The target is the S1 RNA-binding domain of a Staphylococcus transcription accessory protein.

Target sequence: MGAKTFEQSIGFLRIVDGSEPLDNTSIHPESYKVTYQLLDKLGFGGNDLGSDALKAKLNSLDMDELAIELQVGVPTLEDIIKSLKAPNRESKGRV

Starting nanobody, numbered sequentially along the chain: QVQLQESGGGLVQAGSSLRLACAATGSSISGYIMGWYRQAPGKQRGMVAIITRRGRPMYADSVKGRFTISRDNAKNTVYLQMNSLKPEDTATYYCHAFGPDYYEFDPDENGYWGQGTQVTVSS

A model of the two together, with the target as the first chain:
Amino acid sequence: MGAKTFEQSIGFLRIVDGSEPLDNTSIHPESYKVTYQLLDKLGFGGNDLGSDALKAKLNSLDMDELAIELQVGVPTLEDIIKSLKAPNRESKGRV
Amino acid sequence: QVQLQESGGGLVQAGSSLRLACAATGSSISGYIMGWYRQAPGKQRGMVAIITRRGRPMYADSVKGRFTISRDNAKNTVYLQMNSLKPEDTATYYCHAFGPDYYEFDPDENGYWGQGTQVTVSS
Repeated sequence: MGAKTFEQSIGFLRIVDGSEPLDNTSIHPESYKVTYQLLDKLGFGGNDLGSDALKAKLNSLDMDELAIELQVGVPTLEDIIKSLKAPNRESKGRV
Repeated sequence: QVQLQESGGGLVQAGSSLRLACAATGSSISGYIMGWYRQAPGKQRGMVAIITRRGRPMYADSVKGRFTISRDNAKNTVYLQMNSLKPEDTATYYCHAFGPDYYEFDPDENGYWGQGTQVTVSS
């Protein structure tokens, strides 16, 4: 009974992790849904946080196009992307 | 502040082409996401085409392959080439400039609108 089980067995296997990978970033929890939509659109998931492949992909994006596709403002998207590029800045007094 | 003036609308028969132009004054469009939206009577205003600051176009499914958005930053003008027009394309067409400094993408609440130009496609 819970969100930690495997997703339905319709040919998919999905790693369900009880911890929240985005908690290790400076991304505001209110932006977690949009952040996962971004990662999914790019072909990544929470296990890819901090990877060189993700950083390289994030550096290549057209901010306007992606903002329109995700239905968010460009500053919101830029903040998310900045945080995703530096996800290991955990709790060092960062506001 | 940017001010937008649409032109090129009119009454045409189905299958015809029209080219809309949106002339901007007050600021350069180079800093804006530009778009065309349309509203038919009794319907909500909907996106037709958007063109990013880098010139990448995006289209509603209903116009893809028939309409082409372009921008000419030197002339401070955005265009919508509309080919193979259908009666369902009948609407008031609005130019929109969206500044990239809004935290929400909400064209109805944010950005600058032209006054609109009427396009009527008879069968």

All structures here, and all gains, losses and neutral effects, are computational estimates rather than measurements.

Think of the first design, E104->M, as a large predicted upgrade to binding over the starting nanobody. In the binder's CDR3, E104 only grazes target G73, and methionine only grazes V72 and G73, so contacts explain little. This face of the target is rich in acidic residues, and removing a negative charge may ease repulsion. The design becomes the reference, the best so far, on which further changes are made.

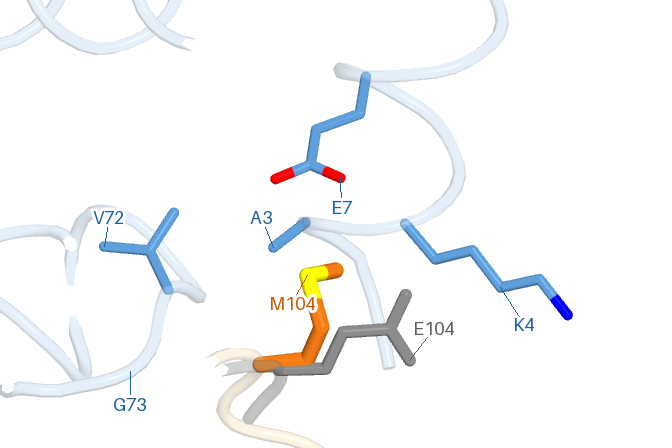
E104->M near target V72 and G73, with the old side chain gray, the new one orange and target residues blue. These views use one predicted model apiece and draw its polar contacts as dashes; the text goes by what most predictions agree on, which may be fewer bonds.

Per the model, T52->S + P100->L + M104->K probably impairs recognition severely. No reliable pose emerges. In the reference, T52 of CDR2 hydrogen-bonds to target D62 and packs against D62, D64 and E65, whereas P100 and M104 make only glancing contact. T52 has the most to lose, but the changes cannot be separated, and none is kept.

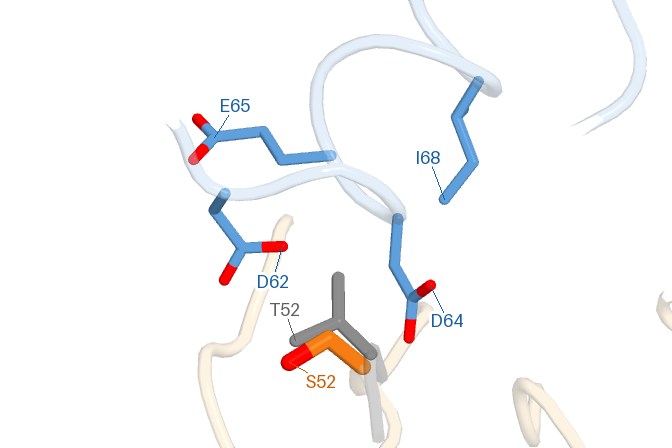
T52->S with target D62, D64, E65 and I68.

With F105->Y, the binder may well bind less avidly, according to the prediction. Either ring at this CDR3 position lies against target I68, Q71 and V72. The added hydroxyl finds no hydrogen-bond partner here, but the unchanged contacts leave the loss unexplained. The reference retains F105.

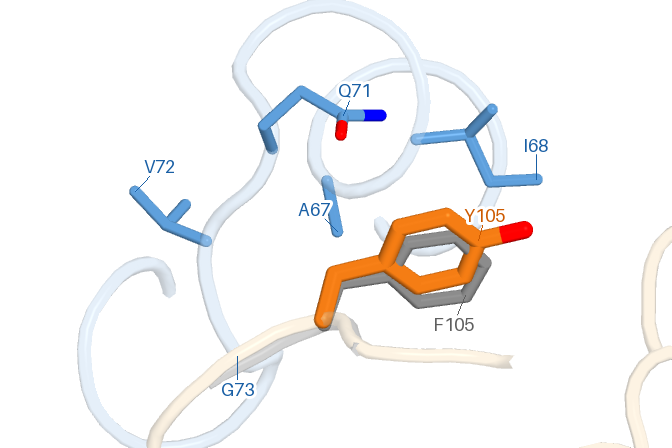
F105->Y with target I68, Q71 and V72.

T52->S + G99->T + F105->Y: a much worse predicted binder. Serine preserves the hydrogen bond to target D62 but, lacking threonine's methyl group, packs only on D64. Binder R56 also loses its packing on E65. Position 99 in CDR3 makes no lasting contact, Y105 keeps the old ring contacts, and binder Y103 gains a hydrogen bond to target D79. Looser CDR2 packing may add to the cost of tyrosine at 105. The reference stands.

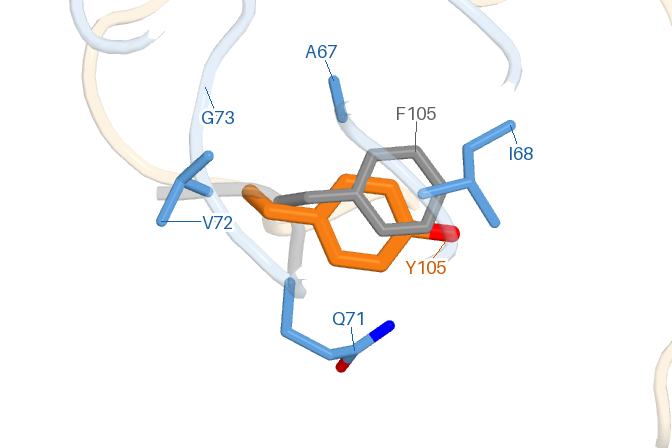
F105->Y, one change in this design, with target I68, Q71 and V72.

The predicted annotation for M58->F + Y102->G + Y103->D is strongly affinity-reducing. In CDR2, phenylalanine covers the same target residues as M58, namely E65, I68 and E69, while position 102 remains marginal. Y103, however, packs on target P75 and T76 and makes backbone-mediated hydrogen bonds with G73 and T76; aspartate merely brushes G73. The pose shifts, separating binder T52 from D62 and F105 from I68. Replacing the broad ring with a short acid is a likely cause, and the changes are dropped.

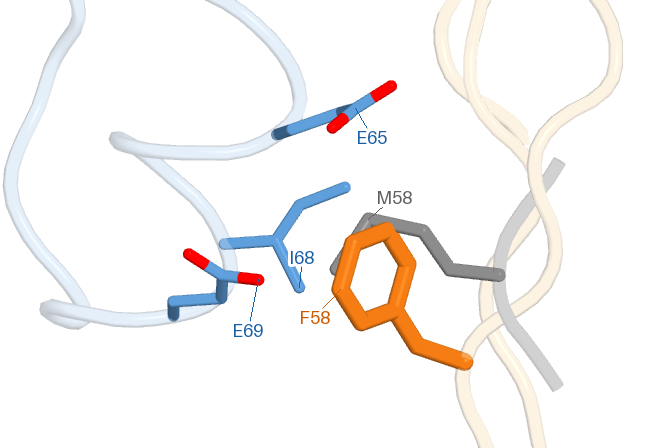
M58->F with target E65, I68 and E69.

Think of I33->L + I50->P + F105->R as a large downgrade to modelled binding. Leucine at 33 in CDR1 adds target I68 to the existing D64 contact, and proline at 50 in CDR2 still meets I68. Arginine, though, leaves the patch F105 covered and just reaches target E30. In the shifted pose, binder F98 takes over Q71 and V72 and the M104 backbone bonds to T76, but T52 loses D62 and E65. The largely nonpolar patch probably suits a ring better than a charge. Nothing is carried forward.

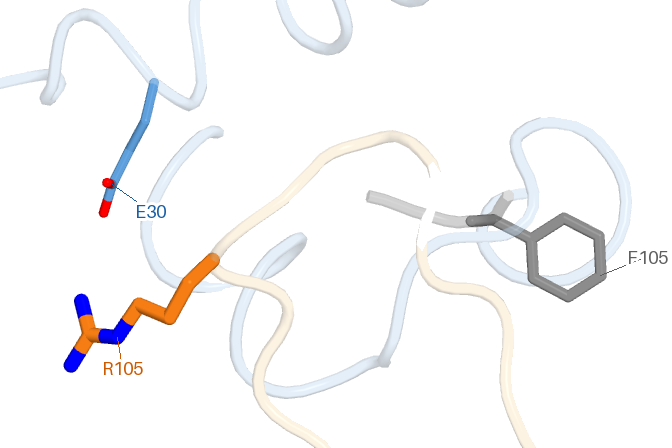
F105->R with target E30.

Per the model, P100->I + Y102->E + D108->S probably weakens recognition greatly. Isoleucine packs on target V74, which proline only skims. Glutamate, like Y102, lightly touches G73, V74 and P75, and position 108 in CDR3 has no stable contact. No lost contact accounts for the result, although a new acid near an acidic target may be unfavorable. The reference is unchanged.

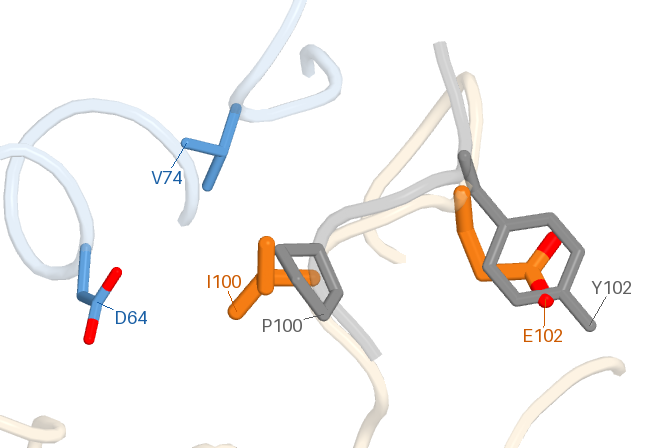
P100->I + Y102->E with target D64 and V74.

With I33->Y + Y102->I + D108->I, the binder is expected to bind far less avidly, and no dependable complex is obtained. Of the original residues, only I33 packs on the target, at D64. Tyrosine may be too bulky there, though the CDR3 changes could also disturb the loop. All are discarded.

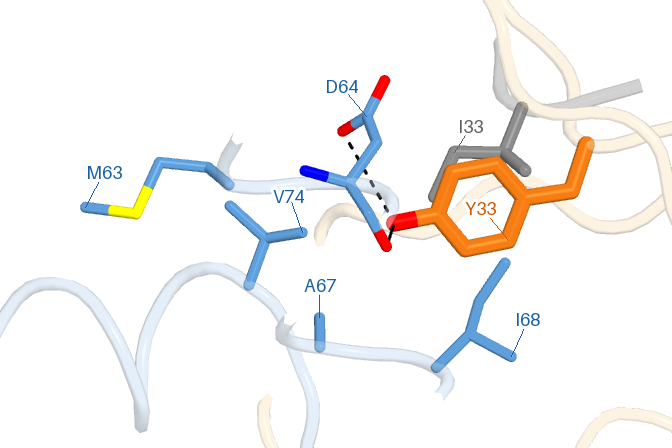
I33->Y with target D64, A67 and I68.

G99->T + P100->L + F105->Y: a better predicted binder. Where proline skims target V74 and P75, leucine packs on the helix residues A67 and I68 and forms a backbone-to-backbone hydrogen bond with V74. Unlike proline, leucine has a backbone NH to donate. T99 makes no steady contact, Y105 keeps Q71 and V72 but releases I68, and binder Y103 bonds to D79. The earlier design with T99 and Y105 fared badly, so adding L100, retaining T52, or both appear to make the difference. This is the new reference.

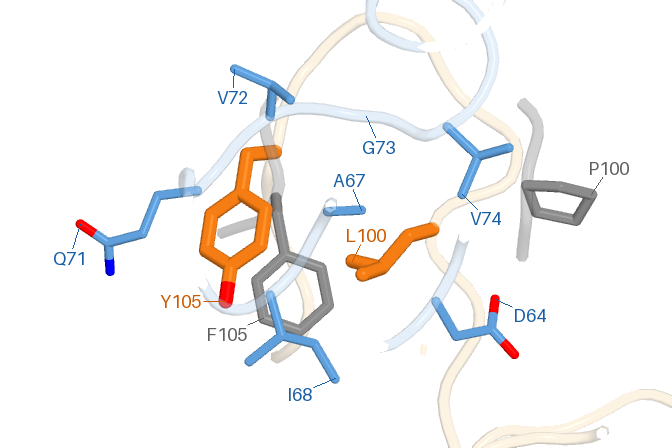
P100->L + F105->Y with target A67, I68, Q71, V72 and V74.

R53->M + R56->P + Y105->L is annotated as sharply affinity-reducing in the prediction, with no trustworthy pose. In the reference's CDR2, R53 forms a salt bridge with target D64 and R56 with E65. Neither replacement can pair with an acid, and the ring on Q71 and V72 disappears too. Lost charge pairing is a plausible cause, and the reference stays.

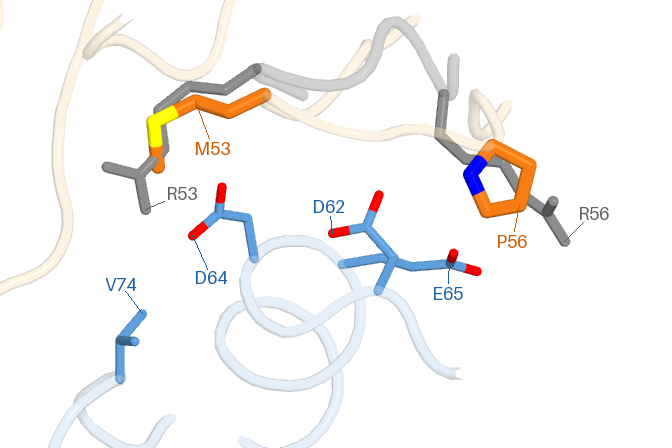
R53->M + R56->P with target D62, D64 and E65.

Think of R56->N + L100->F + D101->E as a major downgrade to expected binding. Asparagine trades the salt bridge and packing on target E65 for a hydrogen bond to D62. Phenylalanine spreads across A67, I68, G73 and V74 but lacks leucine's backbone bond. E101 loses aspartate's faint touch on V74 and P75, and binder Y103 loses its bond to D79. Wider packing seemingly cannot repay the missing polar interactions, and the design is set aside.

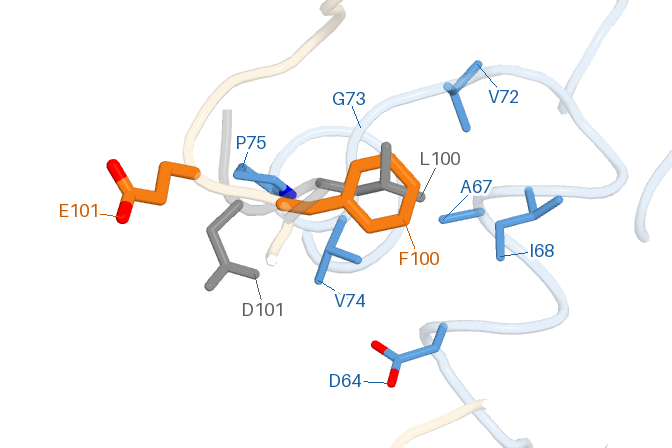
L100->F + D101->E with target A67, I68, V74 and P75.

Per the model, G111->S probably leaves recognition intact. This fits a position late in CDR3 where neither residue holds any contact with the target. The reference keeps glycine.

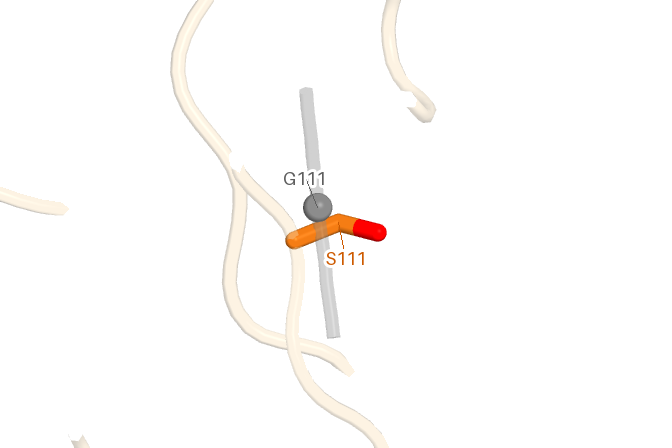
G111->S, with no target residue near enough to draw.

With D101->Y + Y102->I + Y105->F, the modelled binder may well bind much less avidly. Y101 gains packing on target V74 and P75 and a hydrogen bond to E78, and F105 adds I68 to its contacts. Only the light touch of Y102 on G73, V74 and P75 is lost. The contacts do not explain the decline; D101 or Y102 may help shape the loop. These changes are not adopted.

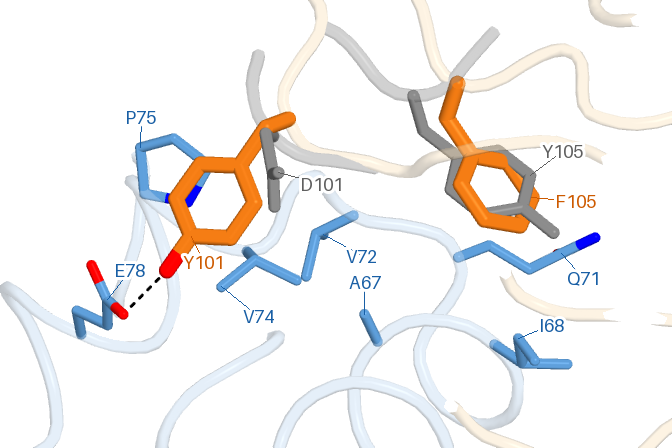
D101->Y + Y105->F with target I68, V74, P75 and E78.

L100->P + Y102->G + Y105->F: a worse binder, as computed. Proline packs on target V74 but gives up the backbone bond and the contacts with A67 and I68. G102 just brushes P75, and F105 rests on I68 instead of Q71 and V72. CDR3 appears less well anchored, and the reference holds.

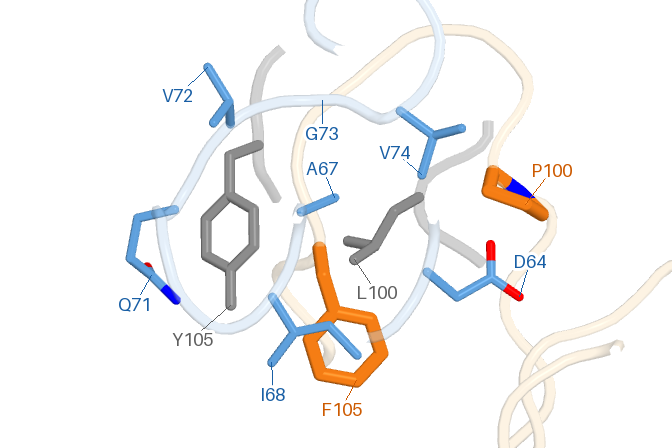
L100->P + Y105->F with target A67, I68, Q71, V72 and V74.

The predicted annotation for Y105->F alone is roughly affinity-neutral. Both rings pack on target Q71 and V72. The earlier preference for phenylalanine therefore seems to depend on the surrounding loop, and the two preceding losses more likely arise from the changes at 100 to 102. Y105 remains in the reference.

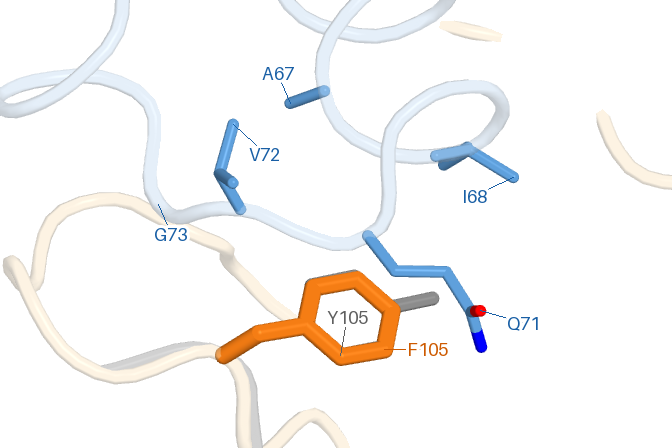
Y105->F with target Q71 and V72.

Think of L100->G + Y103->D + Y105->T as a steep downgrade to predicted binding. Glycine keeps the backbone bond to target V74 but has no side chain for A67 and I68. Aspartate forfeits Y103's hold on P75, T76 and D79, only skirting Q71 and G73. Threonine reaches Q71 but not V72, and binder I33 loses I68. The backbone bond apparently cannot make up for so much lost packing, and the reference is retained.

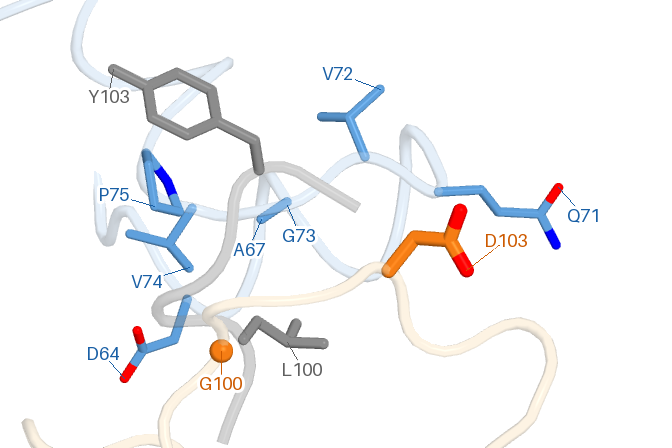
L100->G + Y103->D with target A67, Q71, G73, V74 and P75.

Per the model, M104->K + E109->R + G111->S probably enhances recognition. M104 has no steady contact in the reference, lysine only grazes target G73, and positions 109 and 111 stay off the target. Elsewhere, binder Y103 gains packing on D79 and Y105 a hydrogen bond to Q71, while L100 releases A67 and I68. Since G111->S alone is about neutral, the added positive charge may be responsible, complementing the acidic surface from a distance. The design becomes the reference.

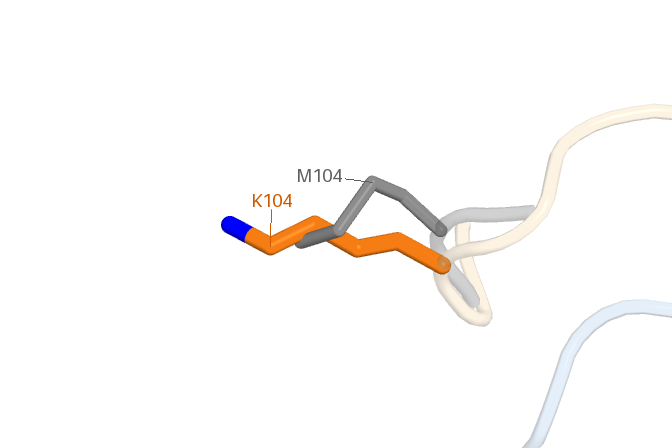
M104->K, with no target residue near enough to draw.

With T52->R, the binder is predicted to bind far less avidly, and no credible pose is found. Threonine fits closely among target D62, D64 and E65 and hydrogen-bonds to D62. Arginine offers a complementary charge but is probably too long for this site. T52 is kept.

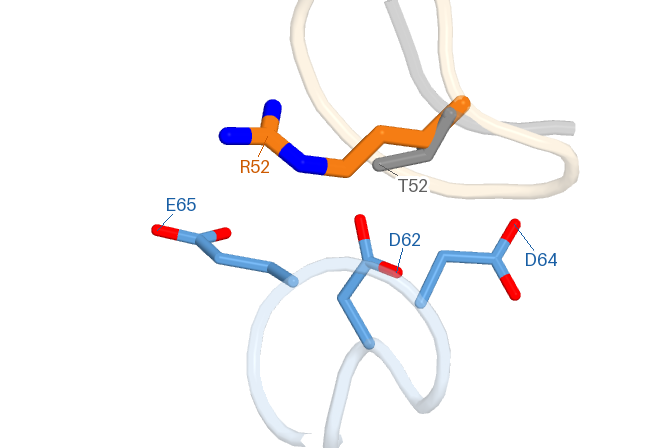
T52->R with target D62, D64 and E65.

The best design overall thus carries G99->T + P100->L + E104->K + F105->Y + E109->R + G111->S, all in CDR3. It has a confidently modelled interface and is predicted to bind far better than the starting nanobody.

Final sequence: QVQLQESGGGLVQAGSSLRLACAATGSSISGYIMGWYRQAPGKQRGMVAIITRRGRPMYADSVKGRFTISRDNAKNTVYLQMNSLKPEDTATYYCHAFTLDYYKYDPDRNSYWGQGTQVTVSS

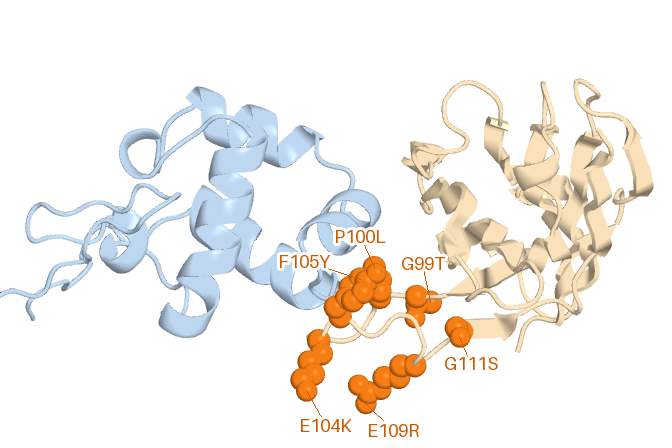
The final complex, with the target pale blue, the binder pale orange and the changed side chains as orange spheres.

The predictions favor a binder that meets the target's acidic D62, D64 and E65 with a compact, hydrogen-bonding threonine at 52 and arginines at 53 and 56. Beside these, nonpolar I33, I50 and M58 cover target I68. In CDR3, they favor leucine at 100, with its backbone bonded to target V74; tyrosine at 103, spanning G73, P75, T76 and D79; and phenylalanine or tyrosine at 105 against Q71 and V72. At the periphery, replacing the acids at 104 and 109 with neutral or basic residues accompanies better predicted binding.

The clearest thing to avoid is arginine at 52. Designs that shrink T52, remove the CDR2 arginines, put aspartate at 103, strip the ring from 105, or replace I33, D101 or Y102 also fare poorly, although those changes are seen only in combination. Extra contacts alone are no assurance of better predicted binding.